# A nanobody against the putative enoyl-CoA hydratase echA8

The starting design is a nanobody that rests all three CDR loops on the putative enoyl-CoA hydratase echA8 from Bacillales. Structures and outcomes are computed rather than measured, with each effect reflecting how a prediction rates the interface.

Target: MFNYETIQVNDEKPVLRVNLNRPEKANAMNAQMNQELDDVITRVRQNHDYRVIVFTGNGRVFSAGADMKEMSGILKDNPTDTTWIREDQLQRHEFLHKFDTLDQITVAAINGPMRGAGMALAMVCDFRIMAEEADGGLPEIERGLFFSGGGTPRLVNLVGPLKAKELIMLGETFTAEEADKMGLVNKVVPREELEAATDELVGKLTAKSFAPLRISKKIVNAAVPAIDPLLYYDAELQEAVMTAGGTADQMAGFEKAKK

Starting nanobody: QWQLVESGGGLVQAGGSLRLSCTASGFLFSYISMGWYRQTAGNEREWVAFIAFDGKTDYADSVKGRFTISRDNAKNTVYLQMNSLKPEDTAVYYCAASASLESKLRDFVDYWGQGTPVTVSS

Backbone model:
């Protein structure tokens, strides 16, 4: 019984399909979507009738990341109380951790562009299949922000620190072919083949005995260096960046123009 | 209240020029990408030009080389300089604002202007 406003859930036991469902907003991750994603993985975590969870986007975009329209509105309404920024960032860290520790095997079917928090969602999945026509990027630096909320250590573990600095600090998009070459995705296929390629991988996974499958996931994840708890303080650093940097200056200019 | 107000439309002979302006209010203009669309009767709005918050531009093939989009963040204004106008450029021109940082996602328009008519006579 999965009835949500911003995601569409198809229950096809042992597979659960979760589609981001704000296609008219490029599947931007507003507060409601973040809550619904957290709710669905929390509910599935205790139920081994589900073995594989597939994430994708409805429409032509996987996810544009954080909902900048929503964020702009909150900044306008709360020009001096910025604790919501820190709390939002901490919730992103906790979501990614909860996601990493799921018994279920997670698969991202990257149907189109993925940015920022949307790319973080894809990166936290165990497997990634990407459409040829899709691309990715971490554009936070272009807005005077940095990539936070737990994505950076995961990116470093996938592509190494040199490539991670390039992606984060230059903020440029990369193609599906580039994603494959740097080891970010398992497979690249034409968009029209994405569903079939995803179903093939899911079939291989569901054909395995679940206990050794989920234990293997946990052993692989345990071999990856632990994320330093001090990285959770990026939440407070993002609050500081937003209040002291270009975002604060833009808010001041906006208020003058309003007068 | 988020608003976009276009001006500068009118009647012009083929080969002539017009400059459209769009003044924005009620939102963080410097964080928002801007664009121009146009619409003829009975058809969907078609994209014309895009300018990201950081000044990067992109154009529809039909206007490339003839039209130039620019922005003045101090005045919260985006411009469309239209040169070498043709009768097929006749349309109502709409200003658009988007939270998207890039031309690839320009279709996700958050705010529309009311439109300004442009007529190019032969």
């Amino acid at each position: 019984m999965f009835n949500y406003e911003t995601i569409q859930v198809n229950d096809e036991k042992p597979v659960l399909r979760v589609n981001l469902n704000r296609p008219e907003k490029a599947n931007a991750m507003n507060a409601q979507m973040n809550q619904e994603l957290d709710d669905v993985i929390t509910r599935v975590r205790q139920n081994h009738d589900y073995r594989v969870i597939v994430f994708t986007g409805n429409g032509r975009v996987f996810s544009a990341g954080a909902d900048m329209k929503e964020m702009s509105g909150i900044l306008k309404d709360n020009p001096t109380d910025t604790t919501w920024i820190r709390e939002d960032q901490l919730q992103r860290h906790e979501f990614l951790h909860k996601f990493d520790t799921l018994d279920q095997i997670t698969v991202a079917a990257i149907n189109g562009p993925m940015r920022g928090a949307g790319m973080a969602l894809a990166m936290v999945c165990d497997f990634r299949i990407m459409a040829e026509e899709a691309d990715g990027g971490l554009p936070e630096i272009e807005r005077g922000l940095f990539f936070s909320g737990g994505g950076t250590p995961r990116l470093v573990n996938l592509v190494g620190p040199l490539k991670a600095k390039e992606l984060i600090m230059l903020g440029e998009t990369f193609t599906a072919e580039e994603a494959d070459k740097m080891g970010l995705v398992n497979k690249v296929v034409p968009r029209e083949e994405l569903e079939a390629a995803t179903d093939e991988l899911v079939g291989k996974l569901t054909a395995k005995s679940f206990a050794p499958l989920r234990i293997s996931k946990k052993i692989v994840n345990a071999a990856v260096p632990a994320i330093d708890p001090l990285l959770y303080y990026d939440a407070e650093l993002q609050e500081a960046v937003m209040t002291a940097g270009g975002t604060a200056d833009q808010m001041a200019g906006f208020e003058k123009a309003k007068k | 209240q988020w608003q976009l107000v276009e001006s500068g439309g009118g009647l012009v002979q083929a080969g002539g020029s017009l400059r459209l302006s769009c003044t924005a209010s009620g939102f963080l203009f410097s964080y928002i990408s801007m664009g121009w669309y146009r619409q003829t009767a009975g058809n969907e709005r078609e994209w014309v030009a895009f300018i990201a918050f950081d000044g990067k531009t992109d154009y529809a093939d039909s206007v490339k080389g003839r039209f130039t989009i620019s922005r003045d963040n101090a005045k919260n204004t985006v411009y469309l300089q239209m040169n070498s106008l043709k009768p097929e450029d006749t349309a109502v021109y709409y200003c658009a604002a988007s939270a998207s940082l890039e031309s690839k996602l320009r279709d996700f328009v958050d705010y529309w202007g009311q439109g300004t008519p442009v007529t190019v006579s032969s």

Numbering is sequential along each chain and follows no antibody scheme.

In CDR1, S30 hydrogen-bonds to target Q250, and Y31 lies against R143, T247 and Q250. CDR2 brings F53 and D54 beside target E142. In CDR3, E102, K104 and D107 form salt bridges with target R115, D135 and R60, respectively. Binder F108 covers target E24, K25, A26, R60 and V61, while D110 and Y111 lean on target K69.

Each candidate carries one replacement and is compared with the reference, the best design so far.

## I32F

Binder I32, in CDR1, has no steady contact with the target. Phenylalanine here is favored by the calculation and enters the reference.

The ring reaches target K69 and S72. Binder L28 also gains a backbone hydrogen bond to S72 and contacts with L75 and Q250, suggesting that the larger side chain helps seat the whole loop.

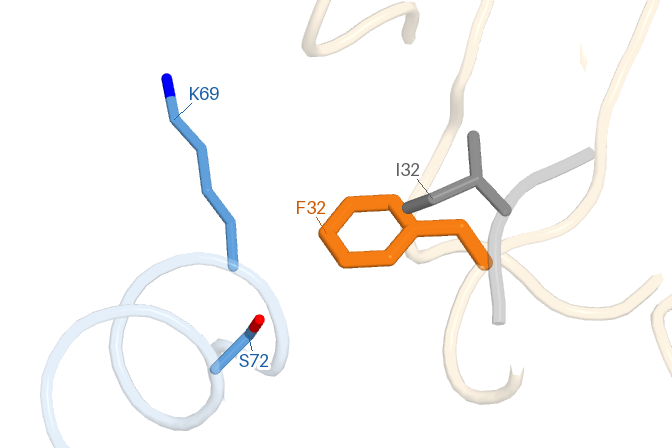
I32F beside target K69 and S72, with the old side chain gray, the new one orange and target residues blue. In every panel, a dashed line is a polar contact in that particular model; the discussion ignores those that don't recur across predictions.

## Y31M

Binder Y31 now rests on target M68 and R143, and its backbone hydrogen-bonds to R143. The methionine candidate underperforms severely in silico, so tyrosine stays.

The prediction cannot place this nanobody reliably. A flexible thioether may be a poor substitute for a rigid ring with a hydroxyl.

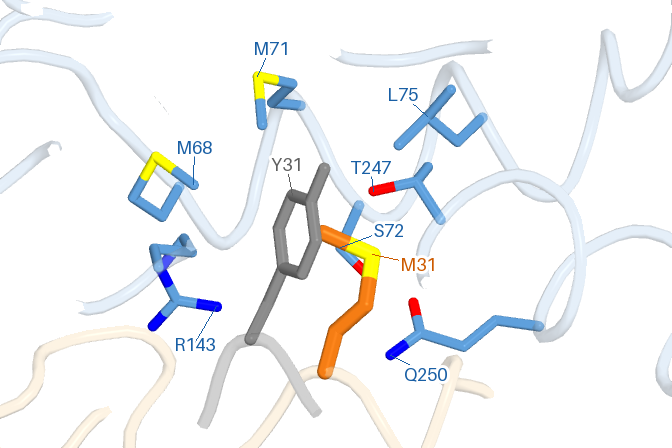
Y31M with target M68, M71, S72, L75 and R143.

## L28I

Binder L28 touches target S72, L75, Q250 and F254. With isoleucine, the candidate is expected to be a stronger binder and becomes the reference.

I28 keeps the backbone hydrogen bond to S72 and trades Q250 for T247. Binder Y31 gains contacts with target S72 and L75, although S30 loses its hydrogen bond to Q250. Branching nearer the backbone probably fits CDR1 more snugly against these helices.

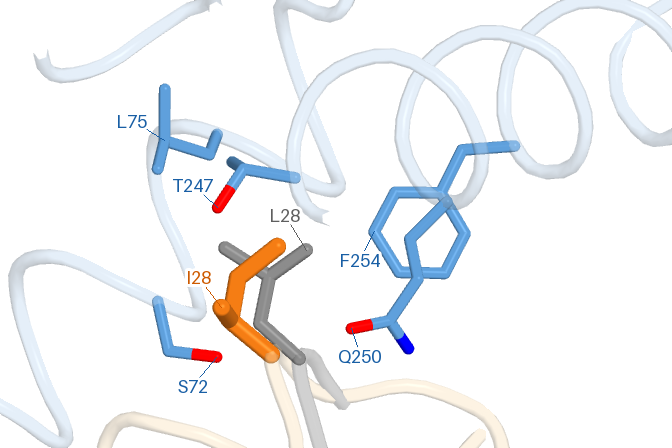
L28I among target S72, L75, T247, Q250 and F254.

## D54S

In CDR2, D54 sits against target E142. The calculation favors serine, which is carried forward.

S54 hydrogen-bonds to E142. The likely benefit is that a neutral hydrogen-bond donor replaces a carboxylate facing another negative charge.

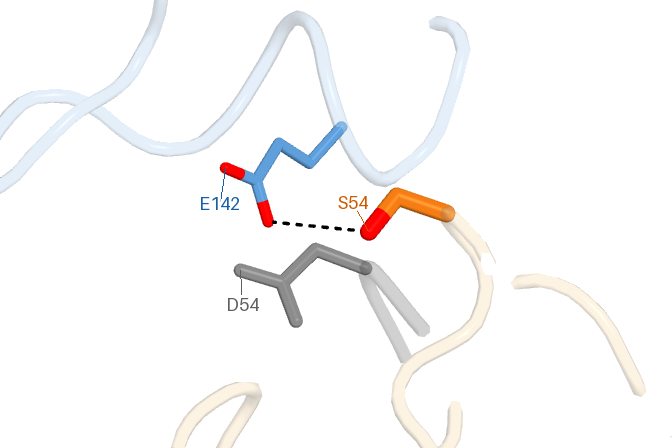
D54S next to target E142.

## D107R

Binder D107 forms a salt bridge with target R60. Arginine is strongly disfavored by the calculation, and the reference stands.

No dependable pose emerges. Reversing the charge would remove the bridge and bring two arginines together, a plausible cause of the loss.

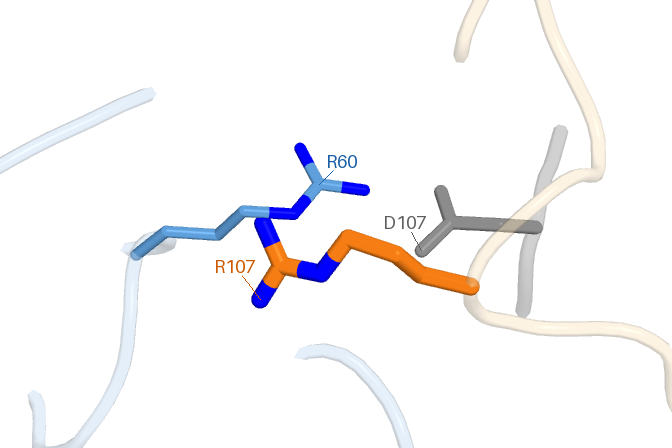
D107R near target R60, with the variant laid onto the earlier design's pose.

## D110Y

Late in CDR3, D110 lies against target K69. The tyrosine candidate is expected to be a much weaker binder and is set aside.

Its placement on the target is uncertain. The ring may be too bulky here, and any attraction between the aspartate and the lysine would be lost.

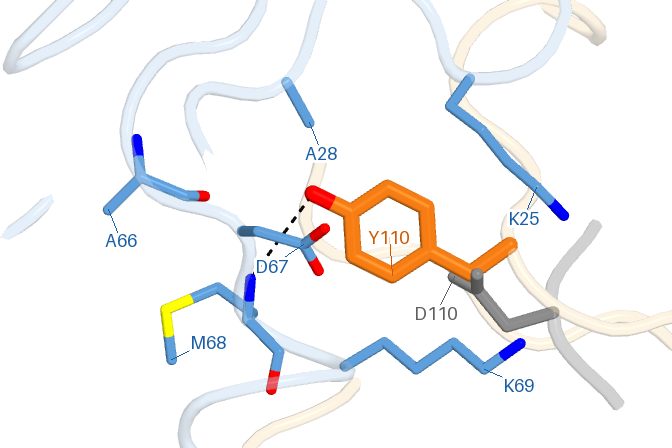
D110Y with target K25, A28, A66, D67, M68 and K69.

## D110T

The same aspartate beside target K69 now becomes threonine. This candidate underperforms in silico, though less than the tyrosine version, and D110 remains.

T110 still touches K69, but binder F32 loses that lysine, and L101 loses target P139 and R143. Since both a small and a large neutral residue do worse, the negative charge probably matters.

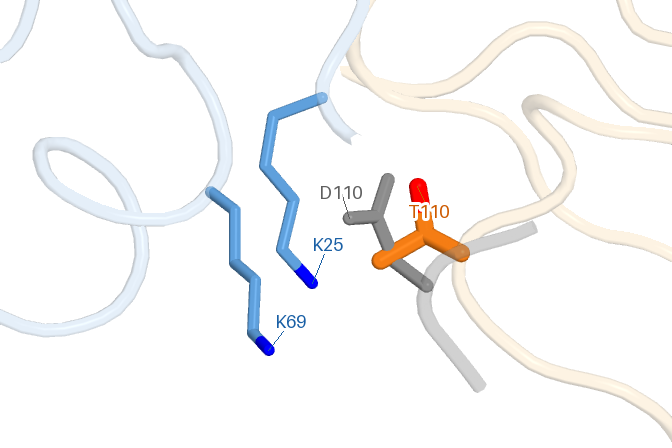
D110T beside target K25 and K69.

## Y31D

In the reference, binder Y31 contacts target M68, M71, S72, L75 and R143. The calculation heavily disfavors aspartate, so it is dropped.

D31 hydrogen-bonds to S72 and keeps the backbone bond to R143, but the ring's packing disappears and the pose shifts. Binder I28 loses its bond to S72 and its contacts with T247 and F254. Together with Y31M, this suggests that the site needs an aromatic ring's breadth.

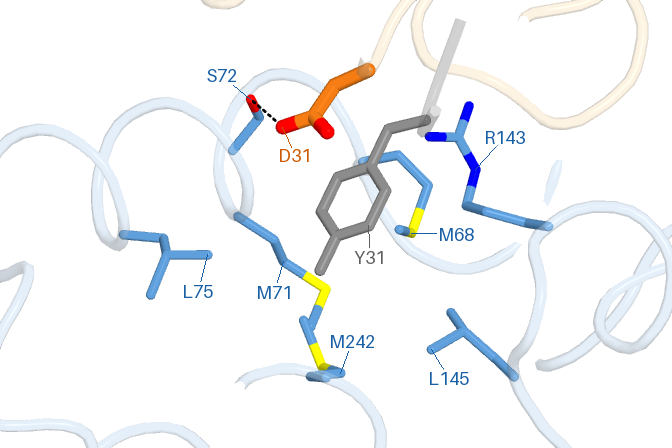
Y31D among target M68, M71, S72, L75, R143 and M242.

## F27Y

Binder F27 only grazes target S72, Q250 and F254. With tyrosine, the candidate is expected to be a weaker binder, and F27 is retained.

Y27 brushes the same residues plus K76. These faint contacts do not explain the decline.

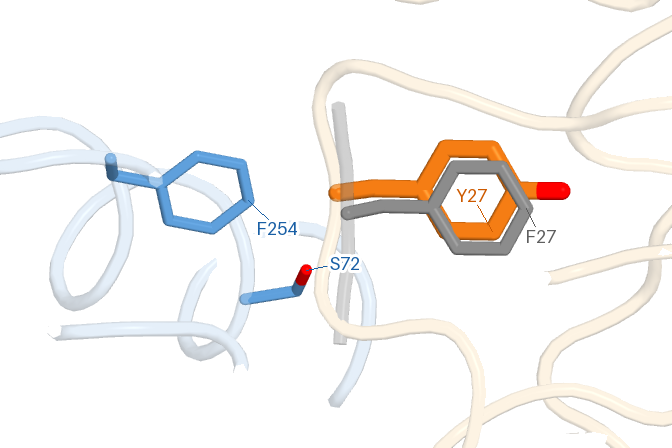
F27Y near target S72 and F254.

## I28D

Binder I28 nestles among target S72, L75, T247 and F254. Aspartate underperforms by a wide margin in silico and is not kept.

The nanobody adopts a different pose, where D28 bonds backbone to backbone with target E24, touches K25 and forms a salt bridge with K69. The original, largely nonpolar patch probably accommodates a charge poorly. A new salt bridge can thus accompany a worse interface overall.

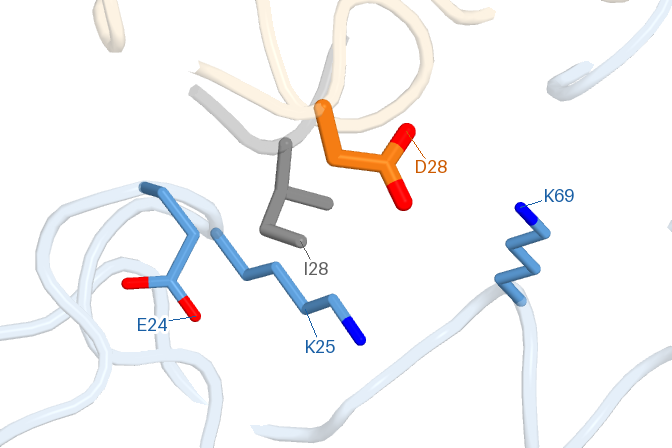
I28D with target E24, K25 and K69, the old binder laid onto the new pose.

## D107E

Binder D107, paired with target R60, is lengthened to glutamate. The candidate performs about the same in silico, leaving the reference unchanged.

The salt bridge survives, although binder F108 loses contact with R60. Set beside D107R, this suggests that charge matters more here than length.

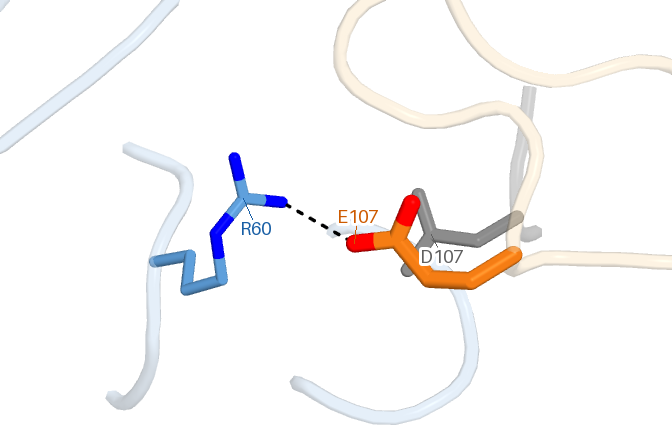
D107E beside target R60.

## G26W

Binder G26 makes only glancing contact with target K76 and F254. Tryptophan is neither favored nor disfavored by the calculation, and glycine stays.

The indole lies on target K76, F254 and A257. Added contact at this spot apparently brings little net benefit.

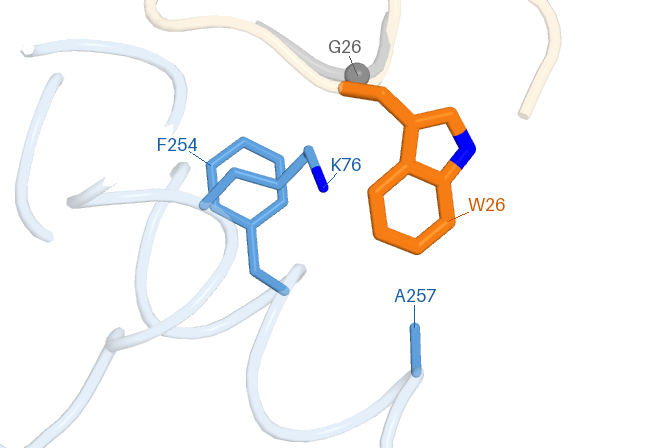
G26W with target K76, F254 and A257.

## G26R

The same glycine, near target K76 and F254, next becomes arginine. A far weaker binder is expected, so G26 is kept.

R26 touches K76, while binder I28 loses target T247 and L101 loses P139 and R143. Tryptophan is tolerated, so positive charge beside K76 is a likelier cause than bulk.

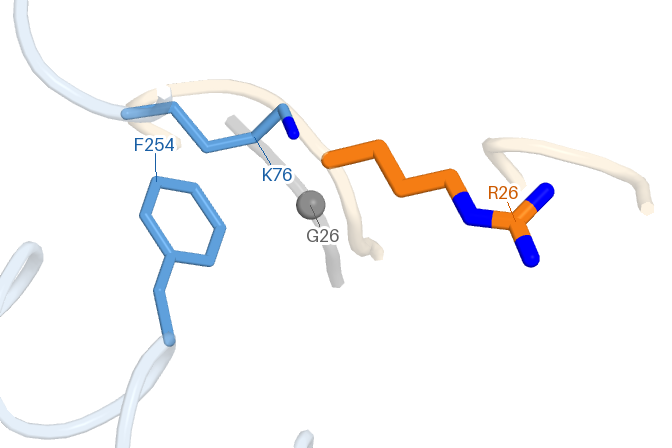
G26R near target K76 and F254.

## E102D

Binder E102 forms a salt bridge with target R115 and also lies near target D135. The aspartate candidate outperforms the reference in silico and takes its place.

D102 keeps the bridge without the close approach to D135, so the shorter side chain probably eases repulsion. Hydrogen bonds also appear from binder S30 to target T247, from Y31 to the M242 backbone, and between the backbones of S54 and E142.

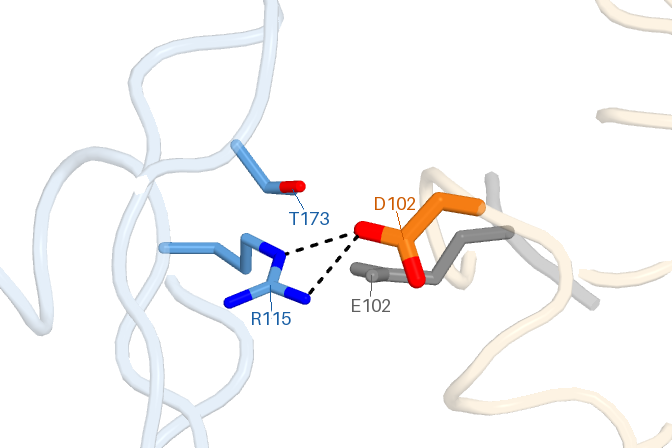
E102D with target R115 and T173.

## The resulting design

The best design combines I32F, L28I, D54S and E102D. It far outperforms the start in silico, and its interface is predicted with confidence.

Final nanobody: QWQLVESGGGLVQAGGSLRLSCTASGFIFSYFSMGWYRQTAGNEREWVAFIAFSGKTDYADSVKGRFTISRDNAKNTVYLQMNSLKPEDTAVYYCAASASLDSKLRDFVDYWGQGTPVTVSS

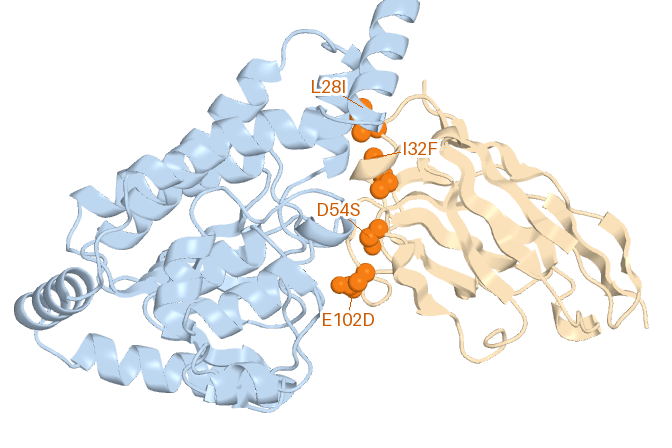
The final complex, with the target pale blue, the binder pale orange and side chains that differ from the start as orange spheres.

## What this target wants from a binder

The predictions favor a hydrophobic CDR1 against the target helices bearing M68 to L75 and T247 to F254: isoleucine at 28, tyrosine at 31 and phenylalanine at 32. In CDR2, they prefer a small neutral hydrogen-bond donor at 54, facing target E142.

In CDR3, they favor a short acid at 102 for target R115, either acid at 107 for R60, and aspartate at 110 beside K69. Binder L101, K104 and F108 also carry modelled contacts, though no replacement tests them.

The calculations argue against positive charge at binder positions 26 and 107, aspartate at 28, 31 or 54, methionine at 31, tyrosine at 27, and tyrosine or threonine at 110.